Editing a nanobody against a PTS EIIB type-4 protein

The target was a PTS EIIB type-4 domain-containing protein from Bacillota, possibly a single domain of it, with this sequence: MSTKIKLARIDKRLLHATVALNWNQFIDADNVLIVDPDYVNDPFIADVMQLCLPKTMKVKIFSIEQFLEYINEGRNIKAMVIFPNLSVACDAVKAGFRTKEIQMPYPASRMMIKSLSDYFSEEDIEKIRYIQSQGIRMFFQTAPFDNKDYSIFKK

Its site combined a largely hydrophobic helical surface with neighbouring loops bearing charged side chains. The starting binder was this nanobody: QVQLQESGGGLVQAGGSLRLSCAASGYVTSFELMGWYRQAPGKEREFVAAIEKGGTTYYADSVKGRFTISRDNAKNTVYLQMNSLKPEDTAVYYCAAQSDEYEPRTYWGQGTQVTVSS

The two are predicted to dock like this:
């Protein structure tokens, strides 16, 4: 009777359904919901993404408002939710999106970080803190076999 | 202004080959994704093939094994080698190119006619 969020992830690789493919075998999802206001009406990207996934998985690109309407309509779906960046994820949370946790990959230039300011601007840190203030945990996890790394976000 | 110009269309007998080209001109310096659509009379436009800047390719099931997409990033040009052509391949072929640099993000050509006779 309701949308189950099986994965919520920030990943800038919107052209690549690779994120969905990498995670498809590790989570029980039947829908890939991409929240990207810049690409919501772009059939080319959507067609390429759909070709990369099993025919049993549905892919759709949404504006933030369309995404919230879609998941709040009481649909019985198991969703993999992908945001292109922290700004869109934060805006979705400000608009009412709630989930248990949101993951992101480690930044490519650094394997070890000790504080948020090592990788994030002050503006991005404010967005992270806002998301956390809404009861949403944040962590790094690049690949499905990696451990969830909450350590930097707890500080 | 960005323009996509297709070329290489024409009339060919079944079993034959054609090579389509699409060159982009204008202010966009690179395209993350380039590709081809086609539209037969009275039918919806359908995806044919796409190629990423890094070379990864995607094909509709109906053309796999017969069509090959390639690109020249220095010229911002995408190619479609169409072999073993069938009457069912008859359509207007449209070039598409996607870039994150400016809005709109996807650009379309005017199309080139491909006709495959029995």
């Amino acid at each position: 009777m309701s949308t189950k969020i099986k994965l919520a992830r920030i990943d800038k690789r919107l052209l690549h359904a690779t994120v969905a493919l990498n995670w498809n075998q590790f989570i029980d999802a039947d829908n890939v919901l991409i929240v990207d206001p810049d690409y919501v009406n772009d059939p080319f990207i959507a067609d390429v993404m759909q070709l990369c996934l099993p025919k049993t998985m549905k892919v759709k690109i949404f504006s933030i408002e369309q995404f919230l309407e879609y998941i709040n309509e009481g649909r019985n779906i198991k969703a993999m939710v992908i945001f292109p960046n922290l700004s869109v994820a934060c805006d979705a949370v400000k608009a009412g999106f709630r989930t248990k946790e949101i993951q992101m990959p480690y930044p490519a230039s650094r394997m070890m970080i000790k504080s948020l300011s090592d990788y994030f601007s002050e503006e991005d840190i404010e967005k992270i803190r806002y998301i956390q203030s809404q009861g949403i945990r944040m962590f790094f996890q690049t690949a499905p076999f990696d451990n969830k790394d909450y350590s930097i976000f707890k500080k | 202004q960005v323009q996509l110009q297709e070329s290489g269309g024409g009339l060919v007998q079944a079993g034959g080959s054609l090579r389509l080209s699409c060159a982009a001109s204008g202010y966009v310096t690179s395209f993350e994704l380039m590709g081809w659509y086609r539209q037969a009379p009275g039918k919806e436009r359908e995806f044919v093939a796409a190629i990423e800047k890094g070379g990864t390719t995607y094909y509709a099931d109906s053309v796999k094994g017969r069509f090959t997409i390639s690109r020249d990033n220095a010229k911002n040009t995408v190619y479609l080698q169409m072999n073993s052509l069938k009457p069912e391949d008859t359509a207007v072929y449209y070039c598409a190119a996607q870039s994150d640099e400016y809005e709109p993000r996807t650009y379309w050509g005017q199309g080139t006619q491909v006709t495959v006779s029995s």

Numbering ran sequentially along each chain, without an antibody scheme. All structures and outcomes were computed predictions, and binding was never measured.

At the start, binder L33, Y37, A50, A96, Q98 and T106 surrounded target F44, while binder F47 and Y58 together covered target V48, L51 and C52. Binder Q98 and D100 hydrogen-bonded to target Y39, and binder R105 formed a salt bridge with target D38.

Round 1 tried E52T+S99A, which scored far below the starting design. Binder E52 in CDR2 had only grazed target L15, and S99 in CDR3 had no consistent partner. The variant could not be placed reliably on the target, a result those sparse contacts did not explain.

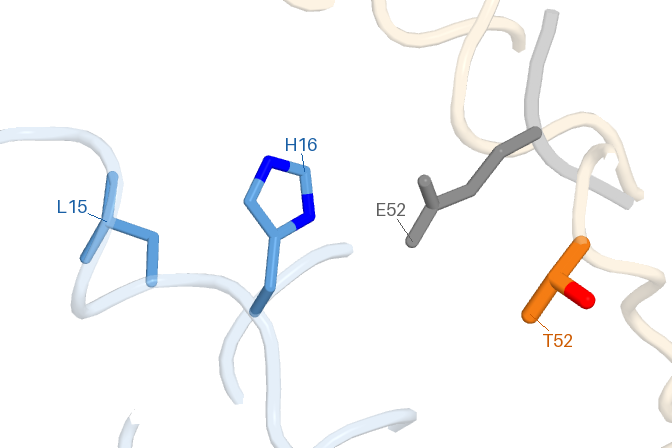
Binder edit E52T beside target L15 and H16, with the old side chain gray, the new one orange and target residues blue. Dashes in these pictures mark polar contacts in a single prediction; a bond that most other predictions lack is treated as absent in the text.

In round 2, Y58I+Q98V came out far behind the start in the prediction. Binder Y58 in CDR2 had rested on target V48 and C52, while Q98 in CDR3 had bonded to target Y39 and touched F44 and I45. No dependable pose emerged. Both replacements were smaller and branched near the backbone, and either could have spoiled the fit.

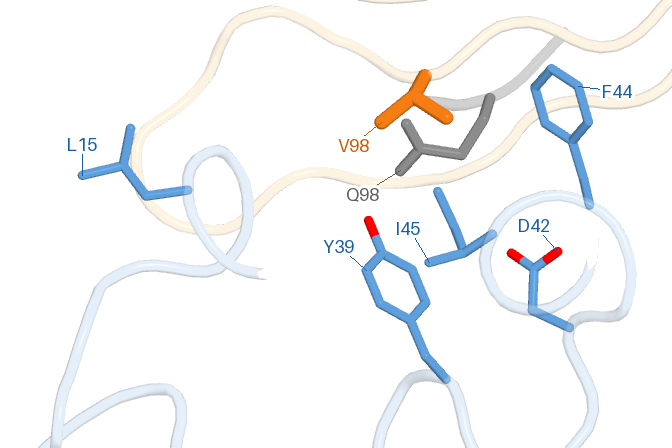
Binder edit Q98V with target L15, Y39, D42, F44 and I45.

Round 3, E52L+Y58I, was predicted to impair binding relative to the start. Binder L52 merely brushed target T18, and I58 lay against target L51 and C52 without the tyrosine's contact to V48. Binder R105 gained a backbone hydrogen bond to target Y39, but D100 lost its bond there and binder A50 left target F44. Isoleucine may have covered the helix less well than a broad ring.

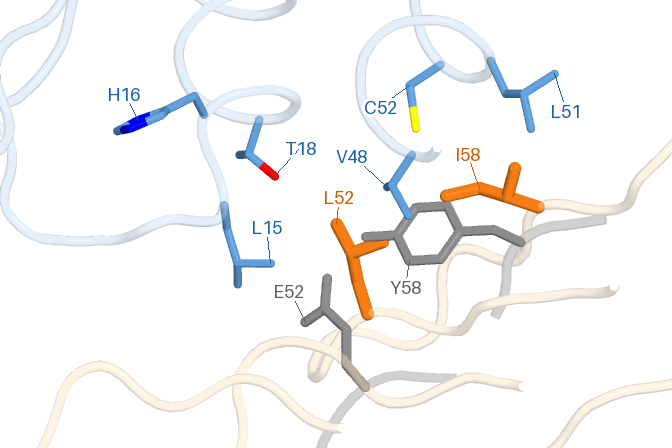
Binder edits Y58I+E52L among target L15, H16, T18, V48, L51 and C52.

Round 4 brought E32P+Y58N, far inferior to the start by the score. Binder E32 in CDR1 had made no lasting contact, and the variant had no trustworthy placement. Proline could have distorted that loop, or the small, polar asparagine could have been a poor match for target V48 and C52.

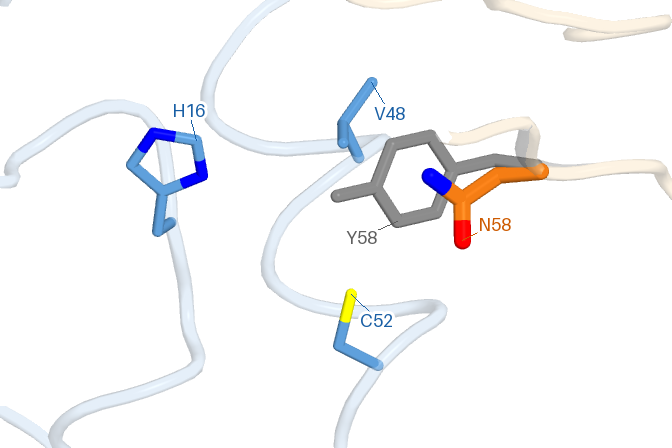
Binder edit Y58N, overlaid on the earlier pose, with target H16, V48 and C52.

G35T+D100R, in round 5, scored below the start. Binder G35 in CDR1 had lightly touched target F44, whereas T35 held no regular contact. Binder R100 exchanged the aspartate's bond to target Y39 for a salt bridge with D36, a hydrogen bond to the K12 backbone and packing on L14. The pose shifted, however, separating binder L33 from target V48 and binder A50 from target F44, and breaking the bond from binder Y37 to target D47. Those losses along the helix probably outweighed the gains.

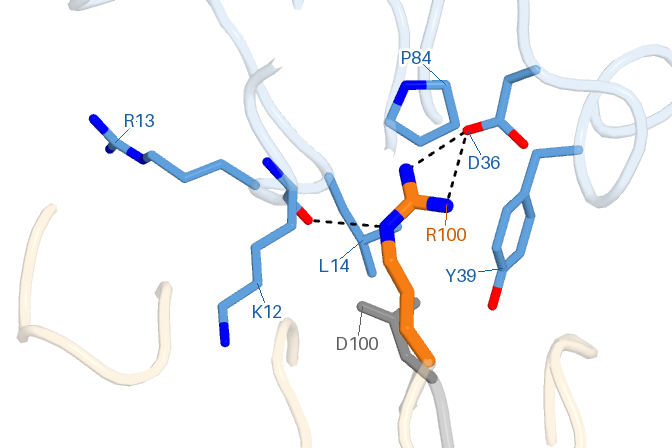
Binder edit D100R with target K12, R13, L14, D36, Y39 and P84, the old binder overlaid on the new pose.

Round 6 tested E32Q+A96L, and it fell far behind the start in the prediction. Binder E32 had been free of steady contacts, but A96 in CDR3 had sat directly against target F44. Leucine may have crowded that ring, although there was no reliable pose to confirm it.

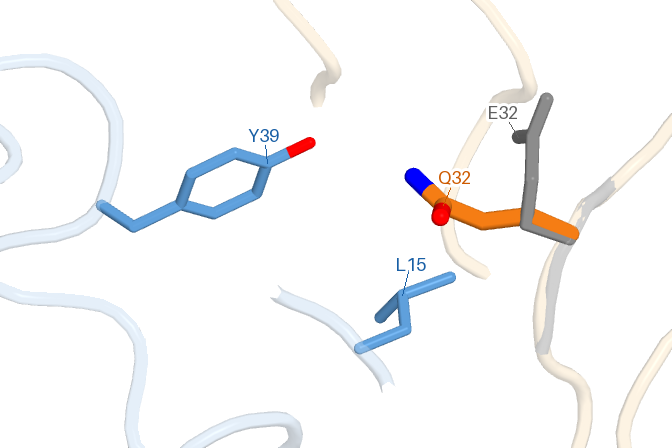
Binder edit E32Q, overlaid on the earlier pose, near target L15 and Y39.

In round 7, D100L+P104R scored far above the start. Within CDR3, L100 gave up the hydrogen bond to target Y39 and leaned on target R13. Where P104 had lacked a partner, R104 formed salt bridges with target D36 and D38 and lay against D38 and Y39. The backbones of binder S99 and R105 also gained hydrogen bonds to target Y39. Removing a negative charge and adding a positive one plausibly suited this acidic patch, though neither edit was tested alone. Both were carried forward in the best design so far.

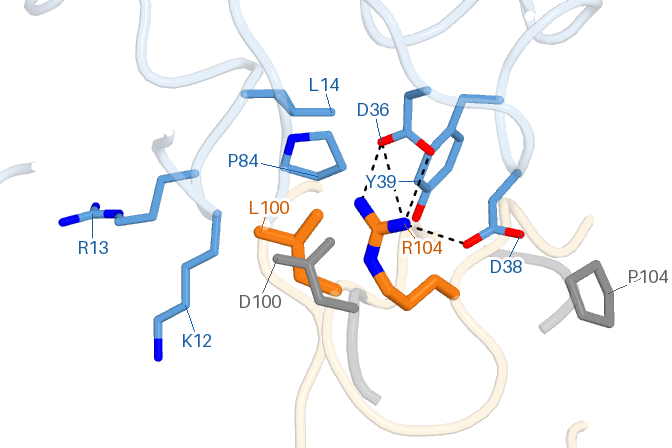
Binder edits P104R+D100L with target K12, R13, L14, D36, D38, Y39 and P84, the old binder overlaid on the new pose.

Round 8 added Y58K+S99G to that design and was predicted to impair binding greatly. Binder K58 still reached target L51 and C52 but missed V48. G99 lost the backbone bond to target Y39, although binder Q98 regained a bond to that residue. Thinner coverage of the helix and a more flexible CDR3 were both possible causes.

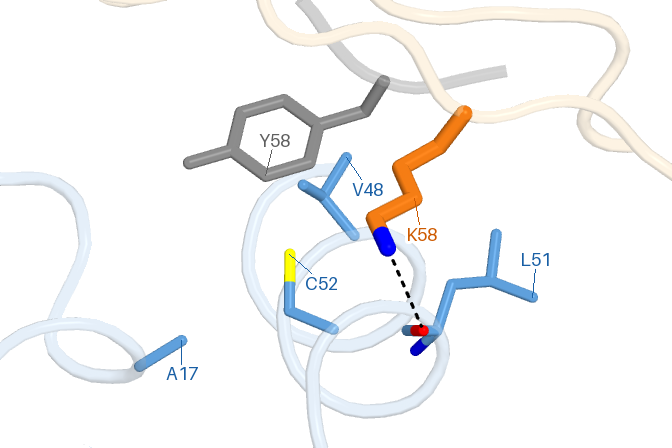
Binder edit Y58K beside target A17, V48, L51 and C52.

With E52W+Q98A, round 9 came out ahead of the best design so far in the prediction. Binder E52 had only skimmed target H16 and A17, while W52 settled against R13, H16, V48 and M49. A98 kept target F44 but let go of Y39 and I45. Binder E32 now met target R13, and framework W108 met target F44. The large indole seemed to fill the space between target loop and helix, though the smaller residue at 98 may also have helped. Both edits were kept alongside D100L+P104R.

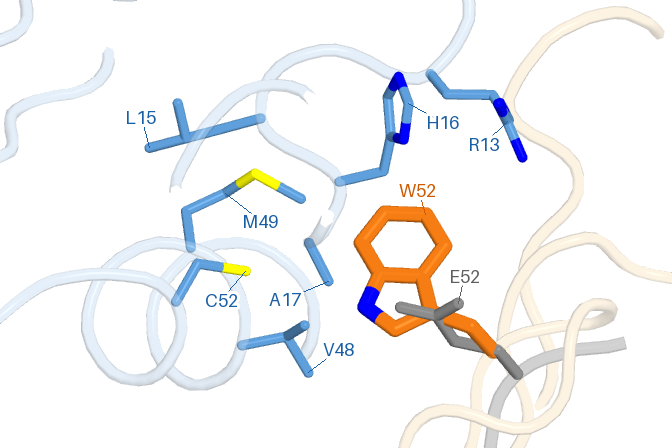
Binder edit E52W among target R13, L15, H16, A17, V48, M49 and C52.

Round 10, S99I+R104H, was far inferior by the score to the round 9 design. Binder I99 preserved the backbone bond to target Y39. H104 kept the packing on target D38, Y39 and P84, but made hydrogen bonds to D36 and the K12 backbone in place of the salt bridges. Histidine is mostly neutral, so lost charge pairing was a likely cost, though I99 could have contributed.

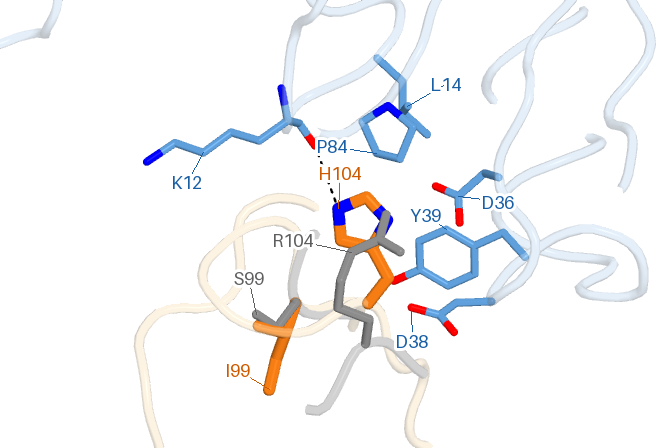
Binder edits R104H+S99I with target K12, L14, D36, D38, Y39 and P84.

In round 11, G35D+L100I scored far below the best design so far. Binder G35 had bordered target F44, and L100 had rested on target R13 and Y39. The variant found no credible pose. A carboxylate beside the hydrophobic ring could have been costly, as could the altered branching at 100.

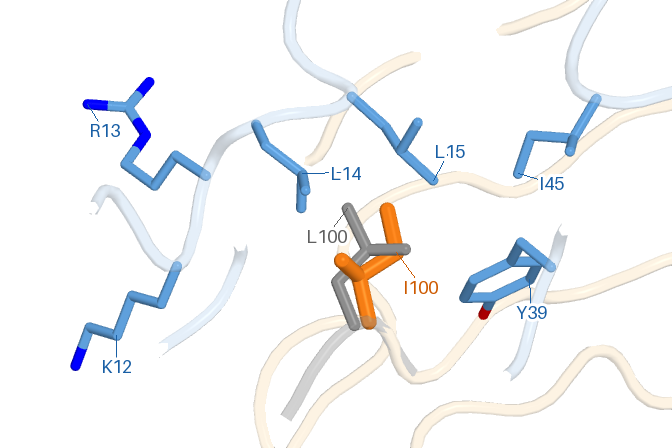
Binder edit L100I near target K12, R13, L14, L15, Y39 and I45.

Round 12 made the edits R104K+R105K and came out behind the best design so far in the prediction. Binder K104 retained the salt bridges to target D36 and D38 but no longer touched P84, while K105 kept the backbone bond to target Y39. Since charge was conserved, arginine's broad, flat tip apparently mattered at one or both positions.

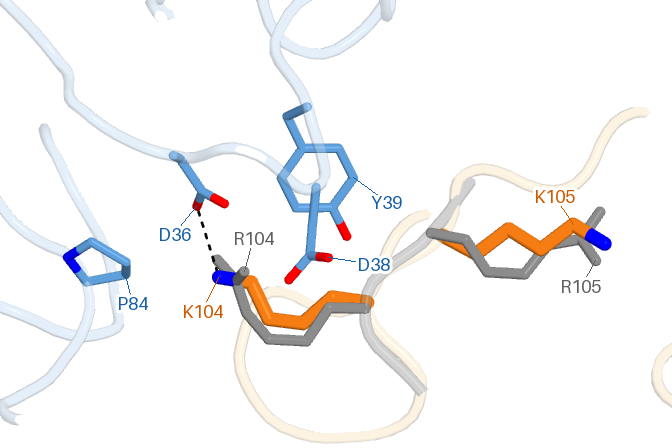
Binder edits R104K+R105K beside target D36, D38, Y39 and P84.

W52R+E101D, in round 13, was predicted to impair binding severely compared with the best design so far. Binder R52 touched only target L15, abandoning the tryptophan's partners. In CDR3, E101 had packed against target K12 and formed a salt bridge with it, while the shorter D101 held nothing steadily. Binder E32 and W108 also lost their contacts. Arginine may have been unwelcome near target R13, and aspartate may have lacked the reach.

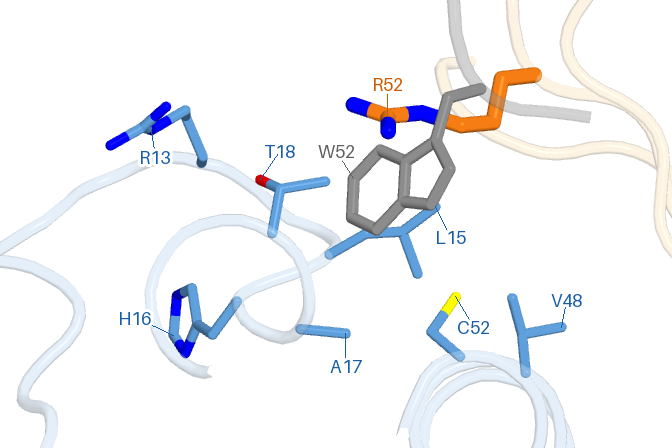
Binder edit W52R with target R13, L15, H16, A17, T18, V48 and C52.

Round 14 tried G35V+R104N, which scored far below the best design so far. No reliable complex was predicted. Valine added bulk where binder G35 had bordered target F44, and the short, neutral asparagine could not reproduce the salt bridges to target D36 and D38, so either might have been responsible.

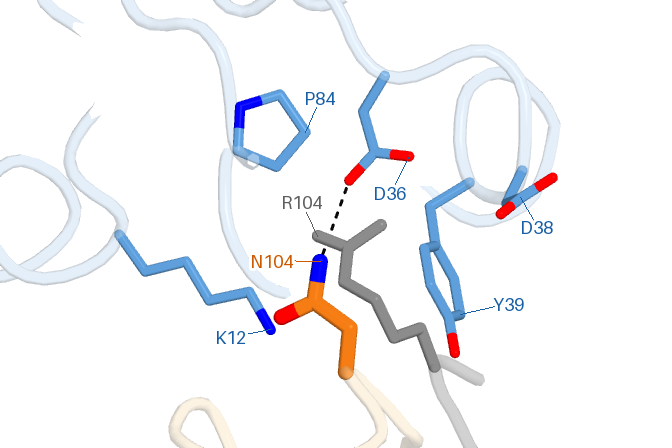
Binder edit R104N with target K12, D36, D38, Y39 and P84.

In round 15, G35F+T106Y finished far behind the best design so far in the prediction. Binder T106 in CDR3 had hydrogen-bonded to target D42 and pressed on F44, which binder G35 also grazed. The variant's placement was uncertain, perhaps because the added rings left too little room for F44.

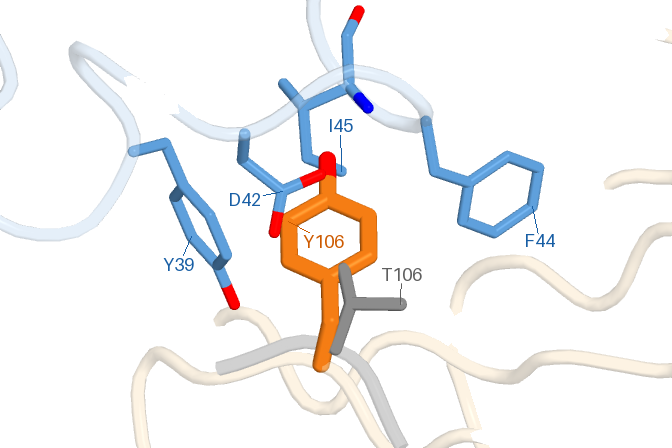
Binder edit T106Y, overlaid on the earlier pose, with target Y39, D42, F44 and I45.

The best design overall came from round 9 and carried E52W+Q98A+D100L+P104R. It scored far above the start, and its interface was predicted with confidence. Its sequence was: QVQLQESGGGLVQAGGSLRLSCAASGYVTSFELMGWYRQAPGKEREFVAAIWKGGTTYYADSVKGRFTISRDNAKNTVYLQMNSLKPEDTAVYYCAAASLEYERRTYWGQGTQVTVSS

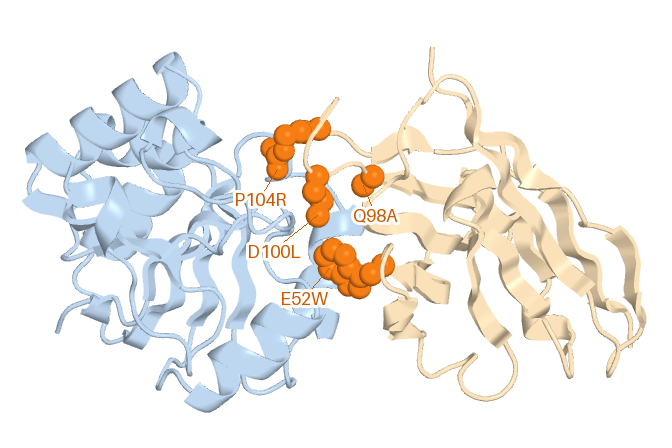
The whole final complex, with the target pale blue, the binder pale orange and side chains that differ from the start as orange spheres.

The predictions favored a binder that enclosed target F44 with L33, Y37, T106 and W108, together with small residues at 35, 50, 96 and 98. They favored aromatic side chains along the rest of the helix, with binder F47 on target D47 and L51, Y58 on target V48, L51 and C52, and W52 spanning from the helix to target R13 and H16. In CDR3, the preferred combination was arginine at 104 for target D36 and D38, leucine at 100 against target R13 and Y39, and glutamate at 101 for target K12. Hydrogen bonds from binder Y37 to target D47, from T106 to target D42 and from the CDR3 backbone to target Y39 completed the interface.

Because edits always came in pairs, each single-position preference remained an inference. With that caveat, the predictions favored avoiding added bulk at binder positions 35, 96 and 106, loss of the aromatic rings at 52 and 58, a shorter acid at 101, and a neutral side chain at 104.